# Shaping a minibinder to a DUF3052 protein

The surface covered by this binder is a patch of helices and loops on a DUF3052 domain-containing protein from Actinomycetes. It mixes acidic and small nonpolar side chains, with a basic tail alongside. The binder is an 88-residue helical miniprotein.

Target sequence: MSTTAGHAEGQRSSVELRLRAEKLGFSAGQVVQEIGYDTDVDEDLRRAIEEVTGNALVGADYDDVVDAVLLWWRDGDGDLVDALVDALTSLADGGTVWVLSPKAGRPGHVEPSDITEAAPTAGLAQTSTVSAGRDWSGARLVAPRSKRR

Starting binder: SEEIRELIEDLIEDIIDNIEDYREEFRETMEELEEVEEQLENAPPEEREALEREREALKLFLPLLVRLFFKRMDRITKIFKRDLRALQ

In silico complex, binder last:
């Protein structure tokens, strides 16, 4: 009744999930706020982030400082600059907003230039764009640090 | 205590930085508006619509700068409170 194949598959899956979250820069102890959850999100990515940080994702009603914001954003969700300004409100010094948007060809695809143009307006610096999975692209935006320190 | 003094100094620096950033961005936006207004005075017809849209976008950007200022102030306060709690 031993399921050695099942054990190895479960161990490999956990490693793969951790690598996905680590590729995005998440680490143990971080508090991550999630905005824009809906049935189309990448549930495996959410789980991977929670496994790496050790914390459940907090929702929009969370009213304390977070280390990162995970923003699921589709064309038609509204004003991206407003969403980014709101995300910045809770973000720690040097914290990260990940804008997760559907890849080209998917419903709700967001042109990369829209994110690139919105970020500085909201007071965030875009540092990179990566694939966050099969269906989602991730743009990494960083909050400012104090200029005098 | 020295740790509390450092947190207060950081808070003050963050507030000053926010004020300076707001003033700089507001000034830059007003300068861009002035430039667009000057361009509109002599714009050929084919350029006028794009310049008018730019002017309106800049005008809408001003209340956004005010909102950004207050949101950043809220953020500065939250960070200070969290850091103070961590010392105690």
């Amino acid at each position: 009744m031993s399921t050695t194949a099942g054990h190895a598959e479960g161990q490999r899956s956990s490693v793969e999930l951790r690598l996905r979250a680590e590729k995005l820069g998440f680490s143990a102890g971080q508090v991550v706020q999630e905005i824009g959850y809906d049935t189309d999100v990448d549930e495996d990515l959410r789980r991977a982030i929670e496994e790496v940080t050790g914390n459940a994702l907090v929702g929009a009603d969370y009213d304390d400082v977070v280390d990162a914001v995970l923003l699921w954003w589709r064309d038609g969700d509204g004003d991206l600059v407003d969403a980014l300004v709101d995300a910045l409100t809770s973000l720690a010094d040097g914290g990260t907003v990940w804008v997760l948007s559907p890849k080209a060809g998917r419903p709700g695809h967001v042109e990369p230039s829209d994110i690139t143009e919105a970020a500085p307006t909201a007071g965030l610096a875009q540092t990179s764009t990566v694939s966050a999975g099969r269906d989602w692209s991730g743009a990494r935006l960083v909050a400012p640090r104090s200029k005098r320190r | 205590s020295e740790e509390i003094r450092e947190l207060i100094e950081d808070l003050i620096e963050d507030i000053i930085d926010n004020i300076e950033d707001y003033r700089e961005e507001f000034r830059e936006t007003m300068e861009e508006l002035e430039e667009v207004e000057e361009q509109l005075e002599n714009a050929p017809p084919e350029e006028r619509e794009a310049l008018e849209r730019e002017r309106e976008a800049l005008k809408l950007f001003l209340p956004l700068l005010v909102r950004l200022f207050f949101k950043r102030m809220d953020r500065i306060t939250k960070i200070f409170k969290r850091d103070l709690r961590a010392l105690q």

The binder's first helix meets the tail, while its second covers the rest of the patch. Each variant is built on the best design so far, called the template, and compared with it. All structures and binding outcomes here are computed, not measured.

## R75M

Is R75M predicted to strengthen or weaken binding? It is predicted to weaken it greatly.

R75, on the binder's second helix, hydrogen-bonds to the backbone of target L88, L91, A92 and P144 and forms a salt bridge with target D93. Methionine offers length but neither charge nor side-chain hydrogen-bond donors, which probably explains why the variant cannot be placed reliably on the target.

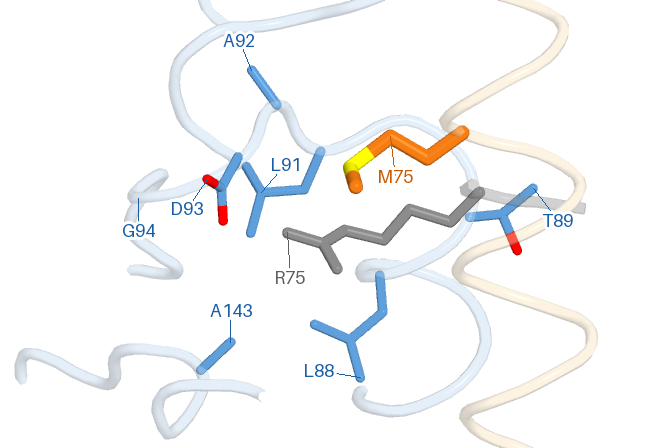
R75M near target L88, T89 and L91 to G94, with the old side chain gray, the new one orange and target residues blue. The close-ups each come from a single predicted structure, whose polar contacts are dashed; the text goes by what most predictions agree on, which may be fewer bonds.

## R67H

Does R67H make a better, worse or equivalent binder? A roughly equivalent one, by prediction.

The binder's R67 pairs with target D82 and D86. Histidine, shorter and mostly neutral, only grazes target V85, and the binder's D17, F61 and L64 lose contacts too. These salt bridges seem dispensable, and the template stays.

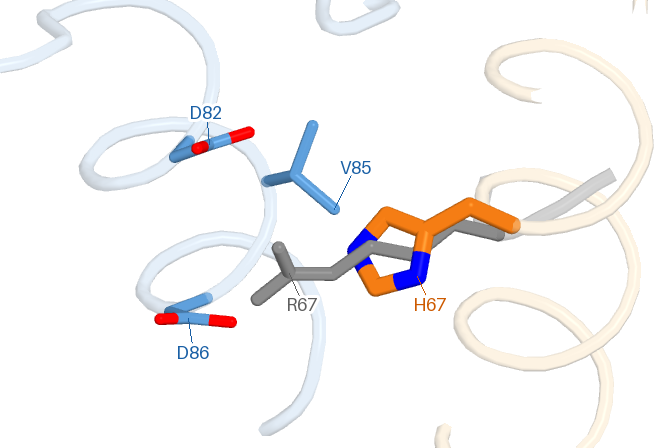
R67H beside target D82, V85 and D86.

## D10M and L68G

What do D10M and L68G together do to affinity? They lower predicted affinity sharply.

D10, on the first helix, pairs with target R149, while L68, on the second, rests against target V85 and A122. Methionine removes a charge, and glycine removes a nonpolar contact and tends to loosen helices. No dependable binding position remains, and either change could be responsible.

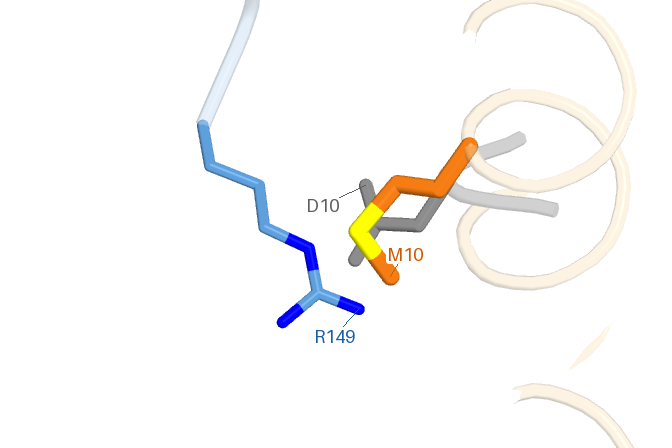
D10M beside target R149.

## F61H and R67K

Is it true that F61H with R67K changes binding very little? No, predicted binding improves.

The binder's F61 lies against target T121, which histidine only brushes. K67 keeps the salt bridge to target D82 but drops the one to D86, and the first helix loosens its hold on the tail. These losses do not explain the gain, and neither change can claim it alone. Both enter the template.

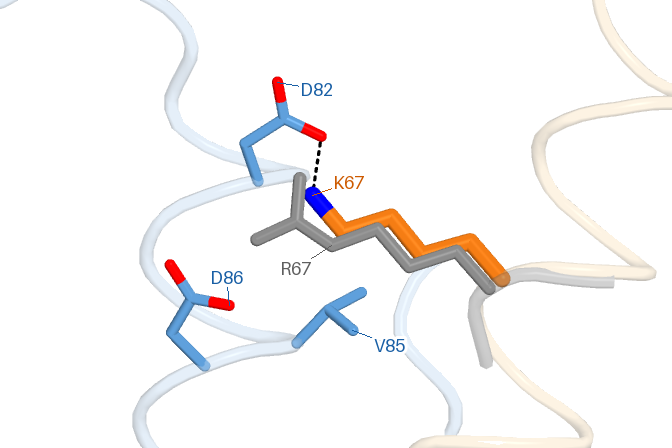
R67K beside target D82, V85 and D86.

## I79V

Would ordering I79V give you a better binder? No, it is expected to be far worse.

The binder's I79 sits against target A92. Valine is just one carbon smaller, yet the modelled complex becomes uncertain. A close fit against the small alanine may matter, though that single contact hardly explains so large a loss.

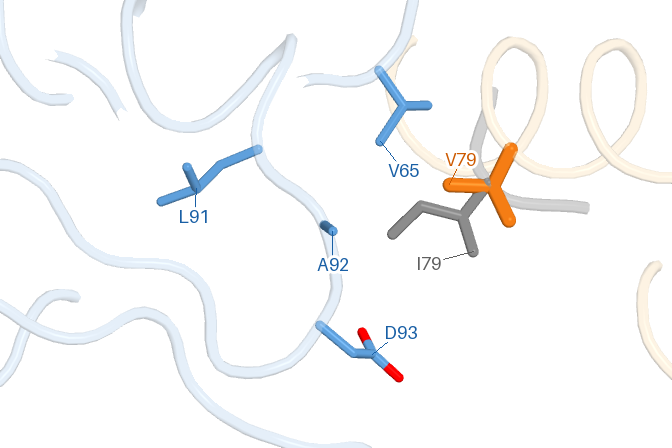
I79V among target V65, L91, A92 and D93.

## I79D

Should I79D strengthen or weaken binding? The prediction is a severe weakening.

Aspartate replaces the isoleucine's nonpolar contact at target A92 with a negative charge near target D93, and again no convincing complex forms. Since valine also fares badly, the likely need is for enough nonpolar bulk.

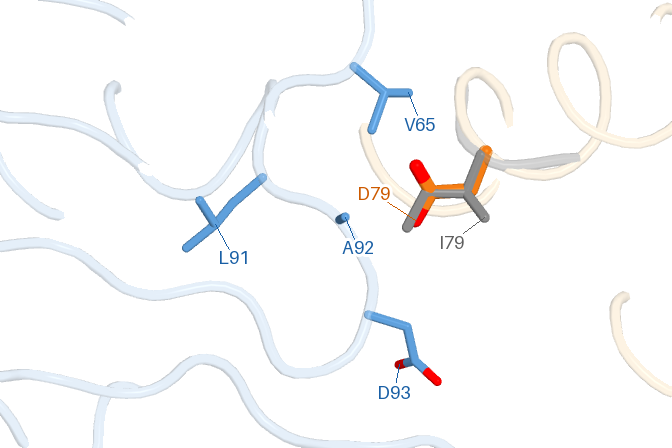
I79D laid onto the earlier design's pose, near target V65, L91, A92 and D93.

## D14V and R72S

Is the variant with D14V and R72S better, worse or equivalent? It is a worse binder in the prediction.

On the first helix, D14 hydrogen-bonds to target S146, whereas valine merely skims S146 and K147. On the second, R72 lightly touches target L88 and G123, and serine keeps no lasting contact. The lost hydrogen bond is a plausible cause, but the changes are not separated.

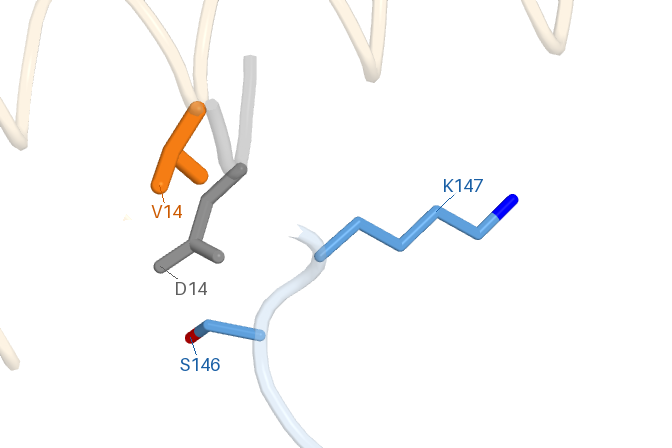
D14V beside target S146 and K147.

## K71E

How does K71E affect affinity? Computed affinity falls steeply.

The binder's K71 lies across target V85 and forms a salt bridge with D86. Glutamate turns that attraction into likely repulsion, and the binder finds no clear resting place. This position appears to need a positive charge.

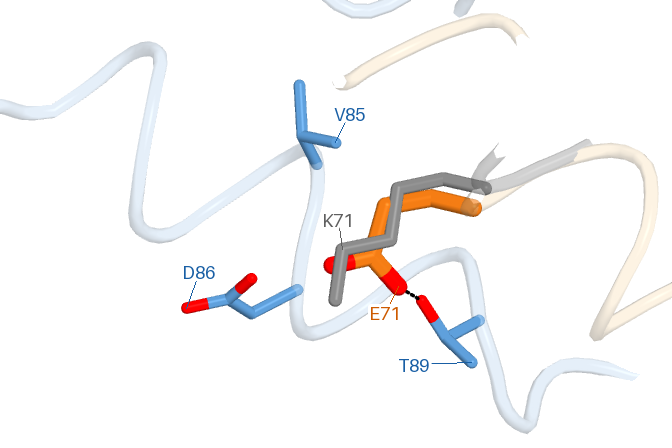
K71E facing target V85, D86 and T89.

## R72I and K78R

Is it true that R72I with K78R makes little difference? Yes, predicted binding is about the same.

Isoleucine turns a glancing contact with target L88 into a firmer one. Meanwhile, the binder's K78 pairs with target D63, leans on V65 and hydrogen-bonds to S90, all of which arginine only brushes. The binder's D10 also regains its salt bridge to target R149. Gains and losses may cancel, and neither change is kept.

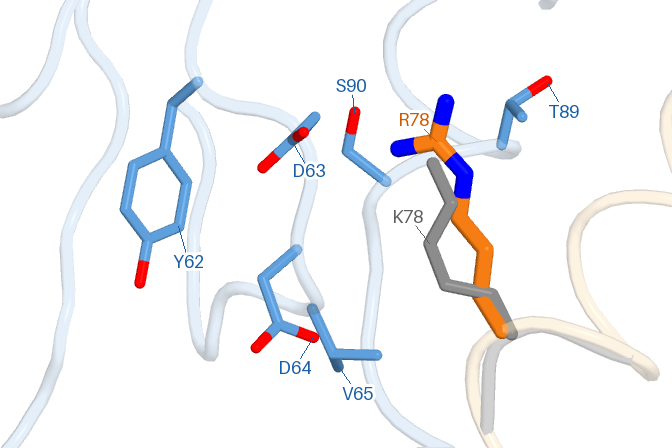
K78R near target Y62 to V65, T89 and S90.

## D74E

Would D74E be worth ordering for tighter binding? Yes, it is predicted to be a better binder.

The binder's D74 scarcely reaches target T89. Glutamate carries the same charge on a longer chain and settles against it, while the binder's R75 recovers its hydrogen bond to the backbone of target P144. The extra reach probably helps, and E74 joins the template.

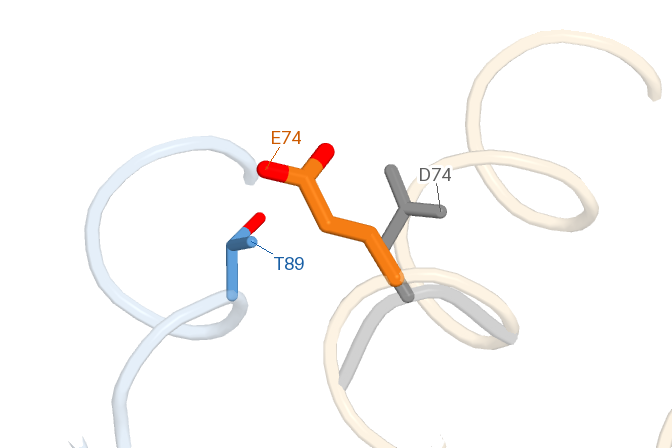
D74E beside target T89.

## R75K

Is R75K likely to strengthen or weaken binding? It weakens modelled binding drastically.

Lysine keeps the charge that attracts target D93, yet yields no trustworthy complex. Arginine's broad, flat tip can hydrogen-bond to several backbone oxygens at once, here those of target L88, L91, A92 and P144. Lysine's compact tip presumably cannot span them.

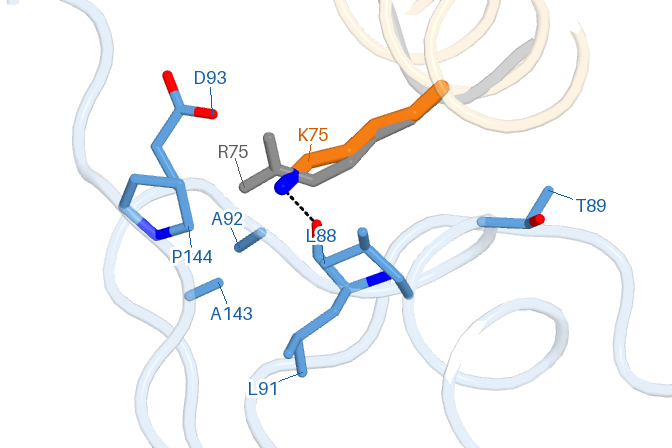
R75K near target L88, T89, L91 to D93, A143 and P144.

## L64V and K71R

Do L64V and K71R give a better, worse or equivalent binder? A better one, as computed.

Valine touches target V81 more lightly than leucine does and just reaches T121. R71 preserves the contacts with target V85 and D86 and adds T89, while the binder's K67 now lies against target V85. A closer fit along this target helix may explain the gain, which belongs to the pair. Both changes are carried forward.

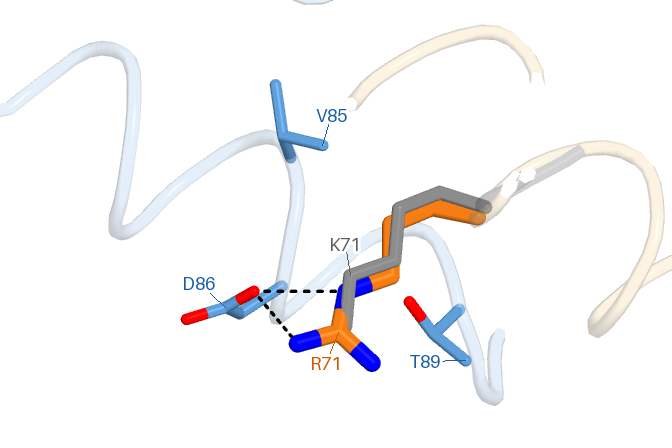
K71R facing target V85, D86 and T89.

## R75V

What happens to affinity with R75V? Predicted affinity drops a long way.

The binder shifts to a different position, where valine only grazes target T89. Arginine's salt bridge to target D93 and hydrogen bonds to the backbone of L91 and A92 are gone. Together with methionine and lysine, this suggests that the site needs arginine's combination of reach, charge and hydrogen bonding.

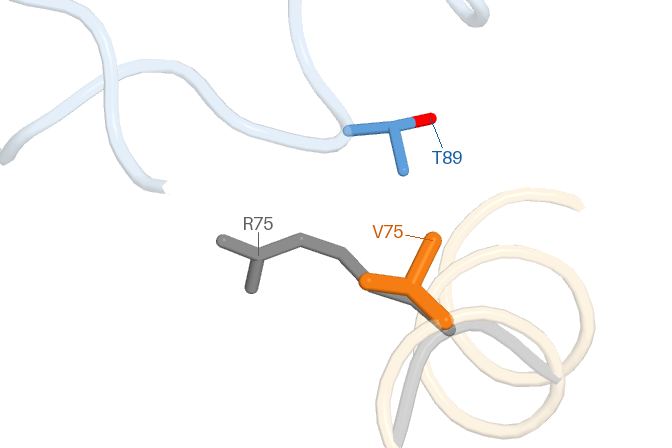
R75V near target T89, with the old binder laid onto the new pose.

## L7V and E13D

Is it true that L7V with E13D hardly alters binding? No, predicted binding deteriorates.

Both changes are on the first helix. Neither leucine nor valine at position 7 engages the target, and D13 lies against target R148 as E13 does. The contacts leave the loss unexplained, although both new residues generally favor helices less than the old ones.

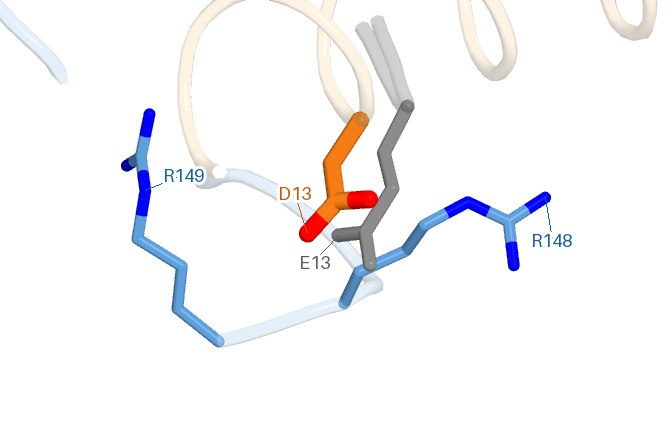
E13D beside target R148 and R149.

## E13D and R71K

Would ordering E13D with R71K get you a better binder? No, an equivalent one is expected.

D13 stays against target R148 and here forms a salt bridge with it. K71 retains arginine's contacts with target V85, D86 and T89. Either positive residue seems workable at 71, and E13D is not always costly. The template keeps E13 and R71.

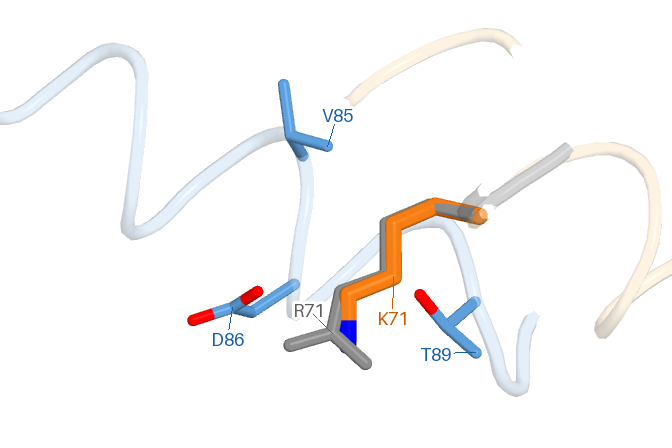
R71K facing target V85, D86 and T89.

## L60Y

Is L60Y predicted to strengthen or weaken binding? It is predicted to strengthen it.

L60, on the binder's second helix, has no lasting contact with the target. Tyrosine reaches farther and hydrogen-bonds to target D79, in a loop at the edge of the patch. That added bond probably accounts for the gain, and Y60 enters the template.

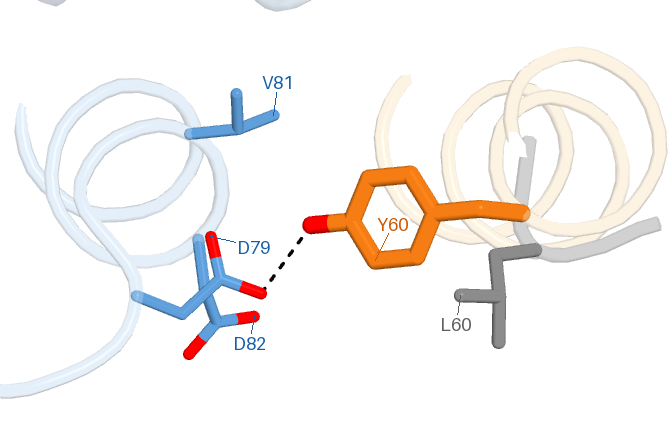
L60Y near target D79, V81 and D82.

## Y60L and R71K

Is the variant with Y60L and R71K better, worse or equivalent? Worse, according to the prediction.

Leucine gives up the hydrogen bond to target D79, and the binder's V64 loses contact with target V81. K71 still meets target V85, D86 and T89. Because adding tyrosine helps on its own, its removal is the likelier cause.

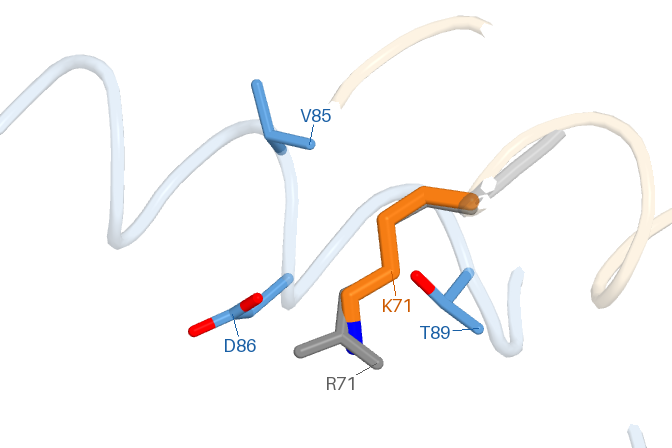
R71K beside target V85, D86 and T89.

## E54R and T77V

What do E54R and T77V do to affinity? They leave computed affinity about where it is.

Neither of these second-helix positions holds the target before or after, which may be why even a charge reversal is tolerated. Elsewhere, the binder's H61 gains contact with target T121, and its K78 with target D64 and V65, without apparent benefit. The template stands.

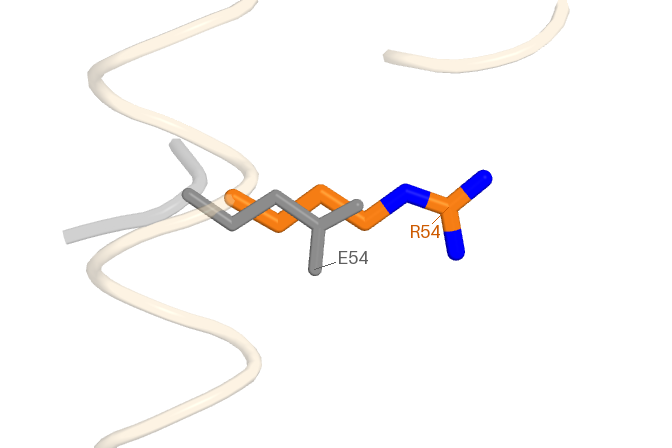
E54R, with no target residue close enough to be drawn.

## A57Q

Is it true that A57Q changes binding very little? Yes, predicted binding holds level.

Neither alanine nor the longer, polar glutamine engages the target from this spot on the second helix. The binder's Y60 lies more closely against target D79, apparently to little effect, and the change is not kept.

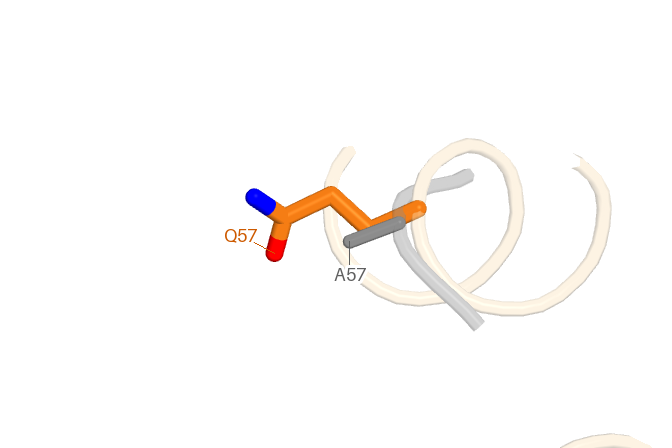
A57Q, with no target residue close enough to be drawn.

## What this target wants from a binder

The best design carries L60Y, F61H, L64V, R67K, K71R and D74E. It is predicted to bind far better than the starting design, with a confidently modelled interface.

Final binder: SEEIRELIEDLIEDIIDNIEDYREEFRETMEELEEVEEQLENAPPEEREALEREREALKYHLPVLVKLFFRRMERITKIFKRDLRALQ

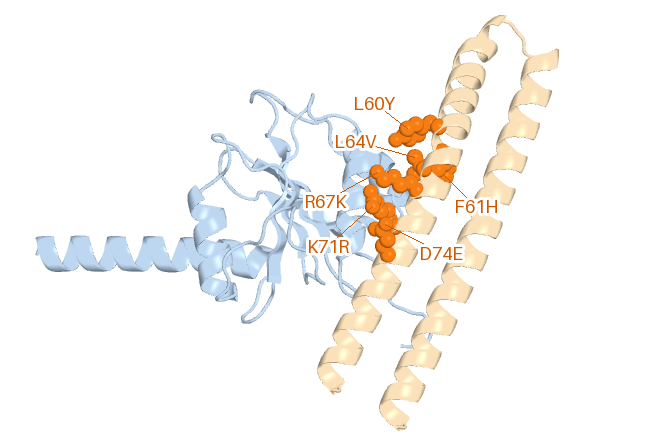
The final complex, with the target pale blue, the binder pale orange and side chains that differ from the start as orange spheres.

The predictions favor a second helix anchored by R75, which bonds to the target's loop backbone and D93. They also favor isoleucine at binder position 79, against target A92, and a positive side chain at 71, facing target D86. Around this core, glutamate at binder position 74 reaches target T89, and tyrosine at 60 hydrogen-bonds to target D79.

The binder's V64 and L68 supply nonpolar contacts with target V81, V85 and A122, while its K67, K78 and R85 meet target acids. On the first helix, acidic D10, E13 and D14 complement target R148 and R149. Evidence for these individual positions is weaker, and 67 even tolerates histidine.

The predictions argue against replacing the binder's R75, even with lysine, shrinking or charging I79, or making position 71 acidic. The pairs D10M with L68G, D14V with R72S, and L7V with E13D also cost predicted binding. Here the predicted gains come from keeping the core chemistry and adjusting reach and fit around it.